# Minibinder mutations against an Asp23/Gls24 family protein

The surface we are looking at has three parts: a helix, an exposed strand beside it, and the loops around them. It belongs to a bacterial Asp23/Gls24 family envelope stress response protein, and an 89-residue minibinder covers it mainly with one loop and its fifth strand. None of these binders has been made or assayed, so every structure and binding effect is a prediction.

The target sequence: MHNHHESNQTAGNLKISREVIATIARYAALEIEGIDSLASFTSNIKGWLLKKQSARPILIELNDDLAIIDIHVNVKAGVNIPEVSEKVQATVKEAVQNMTGIAVSRVNINIAGIIFDEPPLLFSSAEQE

The starting binder: NLEPVYAAPIDAKGNVLPSVKIESEADLQAYIDRARAEAAKAKAAGDIEIKVKVERDKDRVRIEQTLTKTTGDGVSPINVLNVLIVPLQ

This is the structural model for those sequences.
């Protein structure tokens, strides 16, 4: 179907791209204390990485009605995963729904790595060798 | 270099503990044993569920931890996957 009728499920008279949703989710997730960064695949294991080789830290699956958001994050040492995950899920869901009008059915959190936050990150040479 | 693998244990309450270095079979087994023990403690406490899956091949061990909690306040249930791959000699 190549006509515009197939897109009548997008936020009314505004089309929202997966890139826009991912950008909103990125900023929302990074505001949560305990989240260091969105995952690249480089933070902890030299020579091979877990499934992160696929490389997109945020994946959006968008049905006509619902979004499923998969987020890969690096967390700081010392966090409680259920607590930080609940905050990320709630904040991402709220931000995406408020800014786009698209319902979010699920936000999945994947931990890619853990970052030491001590001392100050001026020269955390854990990544330099 | 490529030899050491650093992994942060996760305790029964879902806290990320300071990283440990895994550079021997004994280190790897201790890490797995701890992960399973913490998962058992989590199940007994009933707040979160931690499932540990370990797959061993000749040249690697894959350790997968899935943390779930169903009380997300009407938000998506917490369903967090943590995967560690340790190369073997």
């Amino acid at each position: 179907m190549h006509n515009h009728h197939e897109s009548n499920q997008t936020a009314g008279n505004l089309k929202i791209s997966r890139e826009v949703i991912a950008t909103i989710a990125r900023y929302a997730a990074l505001e949560i204390e305990g989240i260091d960064s969105l995952a690249s695949f480089t933070s902890n294991i030299k020579g091979w990485l877990l499934k992160k080789q696929s490389a997109r830290p945020i994946l959006i699956e968008l049905n006509d009605d619902l979004a499923i958001i998969d987020i890969h994050v690096n967390v700081k040492a010392g966090v409680n995963i259920p607590e930080v995950s609940e905050k990320v899920q709630a904040t991402v869901k709220e931000a995406v729904q408020n800014m786009t009008g698209i319902a979010v059915s699920r936000v999945n959190i994947n931990i890619a790595g853990i970052i030491f936050d001590e001392p100050p990150l001026l020269f955390s040479s854990a990544e330099q060798e | 270099n490529l030899e050491p693998v650093y992994a942060a244990p996760i305790d029964a309450k879902g806290n990320v503990l300071p990283s440990v270095k895994i550079e021997s079979e004994a280190d790897l087994q201790a890490y797995i044993d701890r992960a399973r023990a913490e998962a058992a403690k989590a199940k007994a406490a009933g707040d979160i569920e931690i499932k540990v899956k370990v797959e061993r091949d000749k040249d690697r061990v894959r350790i997968e931890q899935t943390l779930t909690k169903t009380t997300g306040d009407g938000v998506s249930p917490i369903n967090v996957l943590n995967v560690l791959i340790v190369p073997l000699q």

Each candidate mutates the reference, meaning the best binder so far, and is compared with it. Mutated residues are always the binder's.

1. We begin with Ser19 to Arg, and predicted affinity rises. In this loop, serine already rests against target Phe116. Arginine keeps that contact and reaches target Glu118 to form a salt bridge, so either its size or its charge could be helping. This candidate becomes the reference.

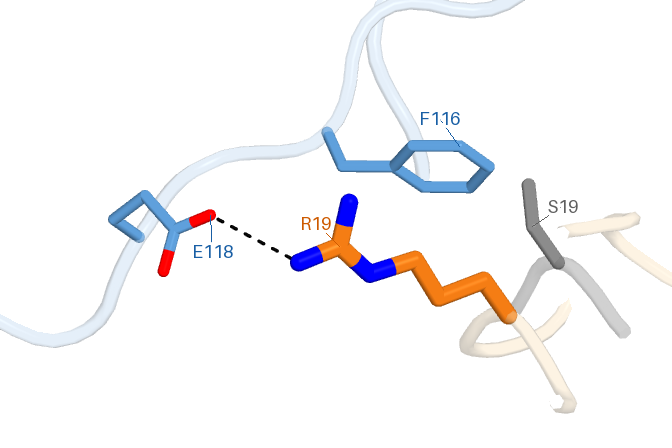
Ser19 to Arg beside target Phe116 and Glu118, with the old side chain gray, the new one orange and target residues blue. The close-ups each come from a single predicted structure, whose polar contacts are dashed; a bond that most other predictions lack is treated as absent in the text.

2. Pro77 to Gln with Ile78 to Val outperforms the reference in silico by a wide margin. Both sit in the fifth strand. Proline has no backbone NH to donate, whereas Gln77 pairs its backbone with that of target Ile109 and adds a hydrogen bond to target Asn108. Val78 still touches target Ser85 but leaves Glu86. The binder shifts, bringing its Thr71 against target Glu86 and Gln89. Better strand pairing is a likely explanation, and we keep both mutations.

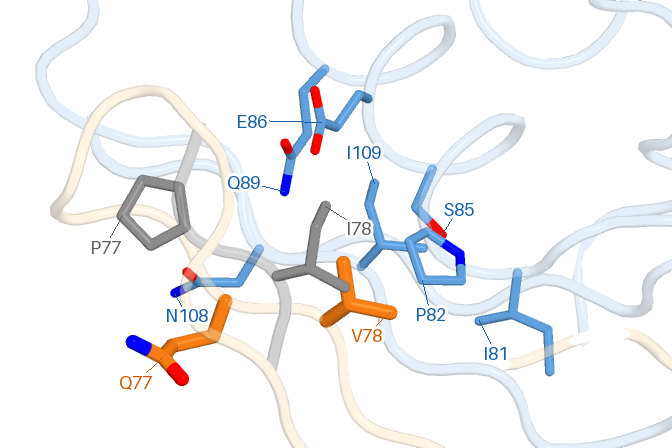
Pro77 to Gln and Ile78 to Val, with target Ser85, Gln89, Asn108 and Ile109.

3. Now Val78 goes back to Ile, which is predicted to be harmless. The extra methyl group adds contact with target Pro82 without a clear benefit, so the reference keeps valine. Since either residue serves, the previous gain can be assigned to Gln77.

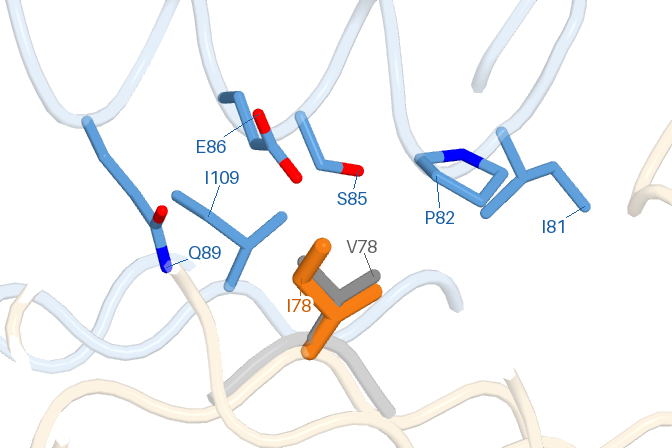
Val78 to Ile near target Pro82, Ser85 and Glu86.

4. Combining Ala8 to Ile, Val78 to Ile and Leu81 to Arg leaves predicted affinity about level. Ile8 meets target Ile114 and Phe116 just as alanine does, and Ile78 again reaches target Pro82. Arg81 loses the backbone hydrogen bond that leucine makes with target Ile111. Small gains and losses may cancel, and nothing is kept.

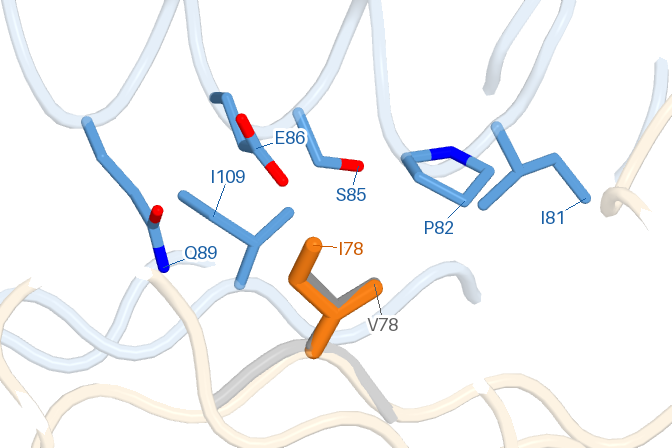
Val78 to Ile, one of this candidate's mutations, facing target Pro82 and Ser85.

5. With Arg19 to Glu and Asn82 to Asp, predicted affinity falls sharply. Glu19 stays on target Phe116 and even forms a salt bridge with target Lys46, while Asp82 gives up a faint contact with target Ile114. The binder moves, and its Ser76 loses a hydrogen bond to the backbone of target Val107. Added negative charge may suit the area around target Glu118 poorly, but we cannot separate the two mutations. Both are dropped.

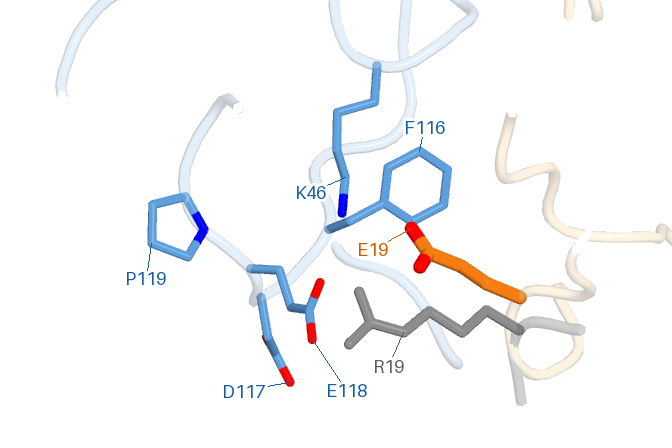
Arg19 to Glu among target Lys46, Phe116, Asp117 and Glu118.

6. The candidate carrying Ile10 to Met and Gly14 to Tyr is predicted to bind much worse. In the binder's loop, Ile10 lies against target Ile81 and Ile114, whereas methionine only grazes the former. Tyr14 keeps the backbone bond to target Ile81 and adds contact with target Pro82. The cost could come from looser hydrophobic packing, or from replacing glycine, which allows backbone angles that other residues resist. The reference stands.

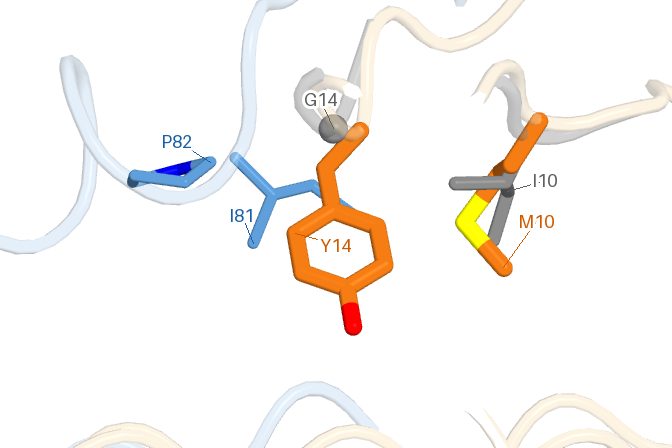
Ile10 to Met and Gly14 to Tyr near target Ile81 and Pro82, with the old binder overlaid on the new pose.

7. Arg19 to Tyr together with Lys69 to Ile performs like the reference in silico. Tyr19 covers target Phe116 and Pro119, and Ile69, in the fourth strand, takes over lysine's contact with target Pro82. A few contacts change elsewhere, but the pair of positive charges appears dispensable. Neither mutation goes forward.

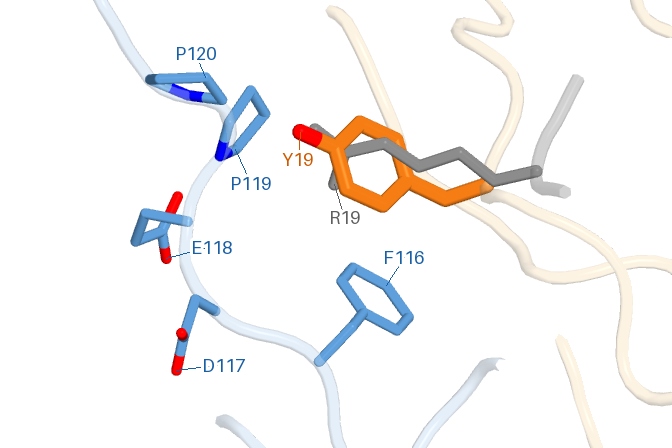
Arg19 to Tyr alongside target Phe116, Glu118 and Pro119.

8. Next come Ser76 to Asp and Gln77 to Lys, a pair predicted to be very harmful. The contacts hardly explain it: Asp76 still bonds to the backbone of target Val107 and gains a salt bridge with target Lys93, while Lys77 preserves the strand pairing. One possibility is that stripping water from charged groups here costs more than the new contacts repay. We discard both.

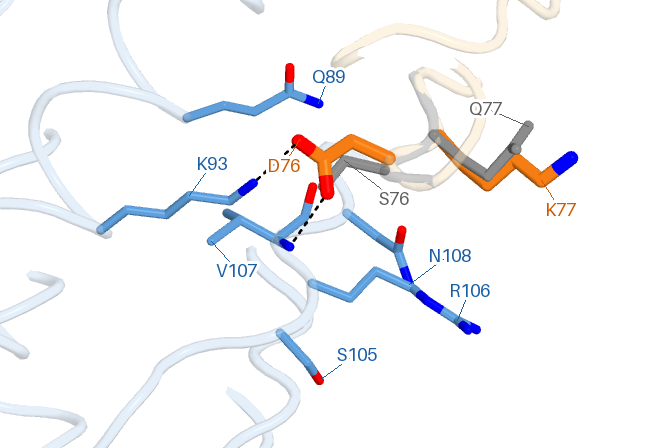
Ser76 to Asp and Gln77 to Lys, with target Gln89, Lys93, Val107 and Asn108.

9. Arg19 to His, on its own, makes little difference to predicted affinity. Histidine leans on target Phe116 as arginine does. Because histidine is mostly uncharged at neutral pH, this suggests that covering the aromatic ring matters more than carrying a positive charge. Arginine stays in the reference.

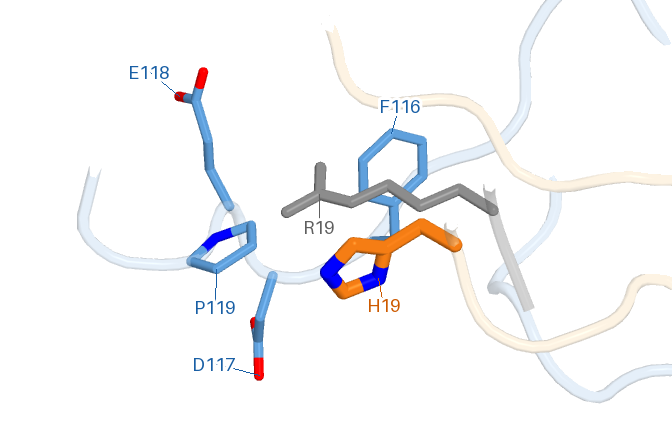
Arg19 to His next to target Phe116 and Glu118.

10. Val75 to Gly, Val78 to Ile and Val80 to Tyr are together predicted to be helpful. Position 75 only skims the target before and after, and Ile78 touches target Gln89 as well as Ser85. Tyr80 retains valine's contacts with target Ile81 and Ile111 and extends to target Ile114. A ring filling this hydrophobic patch is a plausible reason, although no candidate isolates it. All three mutations enter the reference.

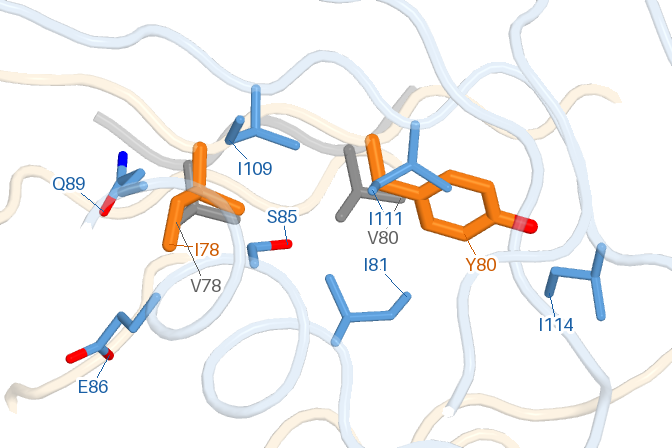
Val78 to Ile and Val80 to Tyr against target Ile81, Ser85, Gln89, Ile111 and Ile114.

11. A candidate with Leu81 to Arg, Val83 to Ile and Pro87 to Lys is predicted to bind about as well as the reference. Position 81 has only marginal contact with target Ile111 either way, and position 87 has no lasting partner. Ile83 trades target Ile45 for a light brush with the target's C-terminal end. These side chains seem peripheral, and the reference is unchanged.

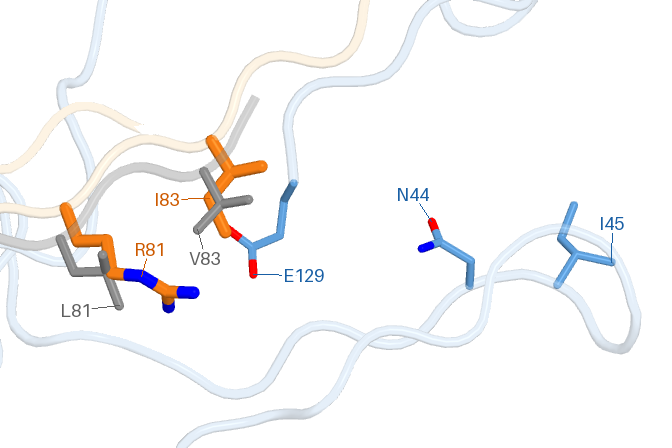
Leu81 to Arg and Val83 to Ile, with target Asn44, Ile45 and Glu129.

12. Take Gly14 to Phe, Gln77 to Tyr and Tyr80 to Phe, and the binder underperforms badly in silico. Phe14 adds packing against target Ile81 and Pro82, Tyr77 keeps glutamine's contacts, and Phe80 loses target Ile81. The binder's Asn79 also loses its hydrogen bond to target Asn110. No single mutation can be blamed, though an aromatic residue at position 14 again accompanies a large loss. None is retained.

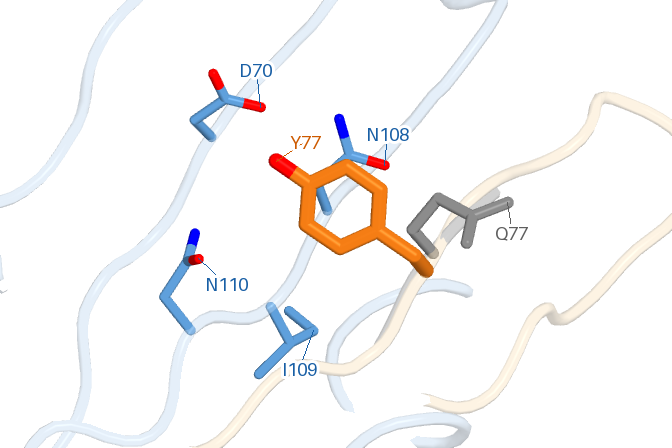
Gln77 to Tyr near target Asp70, Asn108, Ile109 and Asn110.

13. Lys21 to Trp is predicted to be harmless. This position in the second strand makes no consistent contact with the target as either residue, so the large ring presumably has nothing to bury itself against. We stay with lysine.

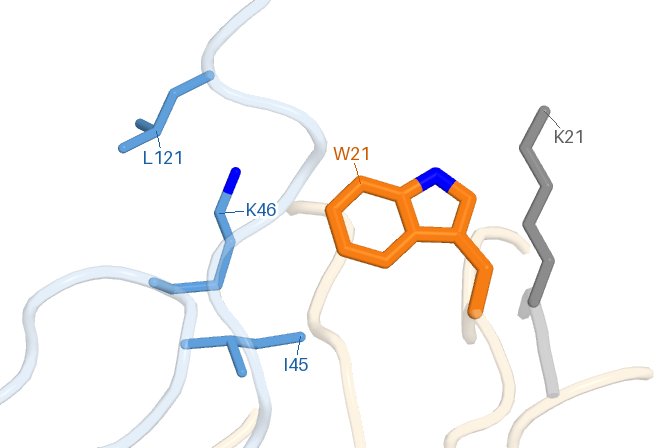
Lys21 to Trp, shown with target Ile45, Lys46 and Leu121.

14. After Ala8 to Ile and Gly74 to Asp, predicted affinity holds steady. Both are loop positions. Ile8 adds target Ile114 to alanine's contact with target Phe116. Asp74 keeps a backbone hydrogen bond to target Arg106 and gains a salt bridge with target Lys93. Surface salt bridges compete with water, which may be why we see no benefit. Neither mutation is adopted.

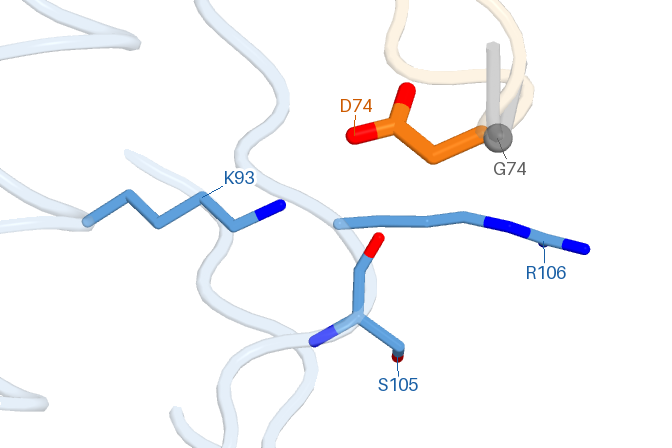
Gly74 to Asp beside target Lys93, Ser105 and Arg106.

15. For Arg19 to Pro with Gln77 to Tyr, predicted affinity falls. Pro19 still touches target Phe116, and Tyr77 still pairs with target Ile109. As in the earlier candidate with Tyr77, however, the bond from binder Asn79 to target Asn110 disappears. The ring may disturb its neighbors, or proline may constrain the loop. We keep the reference.

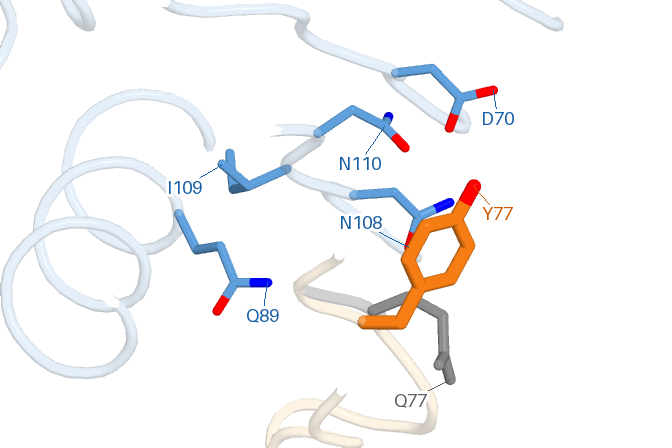
Gln77 to Tyr with target Gln89, Asn108, Ile109 and Asn110.

16. Arg19 to Met plus Thr71 to Ser roughly matches the reference in silico. Methionine lies across target Phe116 and Pro120, again suggesting that an uncharged side chain can serve here. Ser71 loses threonine's packing against target Glu86, but it too has a hydroxyl and keeps the hydrogen bond to target Gln89. Neither is carried forward.

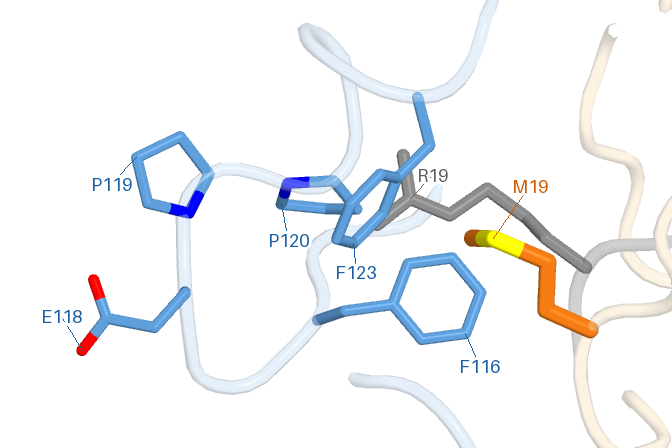
Arg19 to Met near target Phe116, Pro119 and Pro120.

The best design overall is therefore candidate 10, which is predicted to bind far better than the start and has a confidently modelled interface. It carries Ser19 to Arg, Val75 to Gly, Pro77 to Gln and Val80 to Tyr, with position 78 back at its original isoleucine.

Its sequence: NLEPVYAAPIDAKGNVLPRVKIESEADLQAYIDRARAEAAKAKAAGDIEIKVKVERDKDRVRIEQTLTKTTGDGGSQINYLNVLIVPLQ

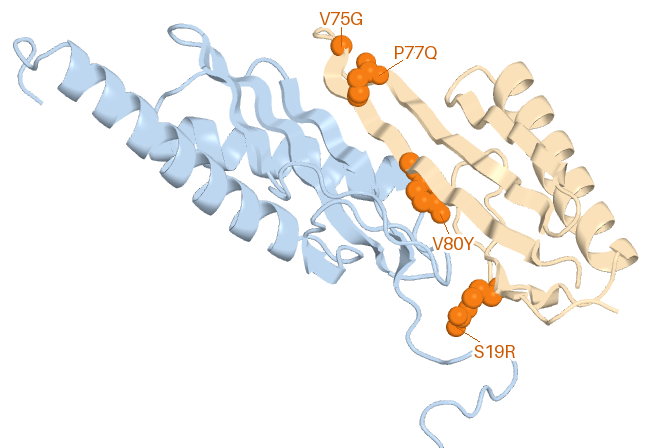
The whole final complex, with the target pale blue, the binder pale orange and side chains that differ from the start as orange spheres.

So what does this target want? Above all, the predictions favor a binder strand that pairs with the backbone of target Ile109 and Ile111, through binder positions 77 and 79. Glutamine at 77 does far better than proline. Around it, the favored design has serine at 76, a hydroxyl at 71 for target Gln89, and valine or isoleucine at 78 against the helix. Tyrosine at 80 spans target Ile81, Ile111 and Ile114, though its predicted benefit is seen only in combination.

In the binder's loop, the predictions favor keeping Gly14 and Val16, whose backbones bond to target Ile81 and Val79. They also favor a sizeable side chain at 19 over target Phe116, where arginine, histidine, tyrosine and methionine all appear acceptable. Changing side chains at binder positions 8, 21, 81 and 87 seems to offer little.

The clearest thing to avoid is proline at 77. The other warnings come from combined mutations and are less certain: aromatic residues at 14, methionine at 10, acidic residues at 19, 76 or 82, proline at 19, lysine or tyrosine at 77, and phenylalanine at 80. Several of those candidates gain contacts while losing predicted affinity, so an extra contact alone is no reason to keep a mutation.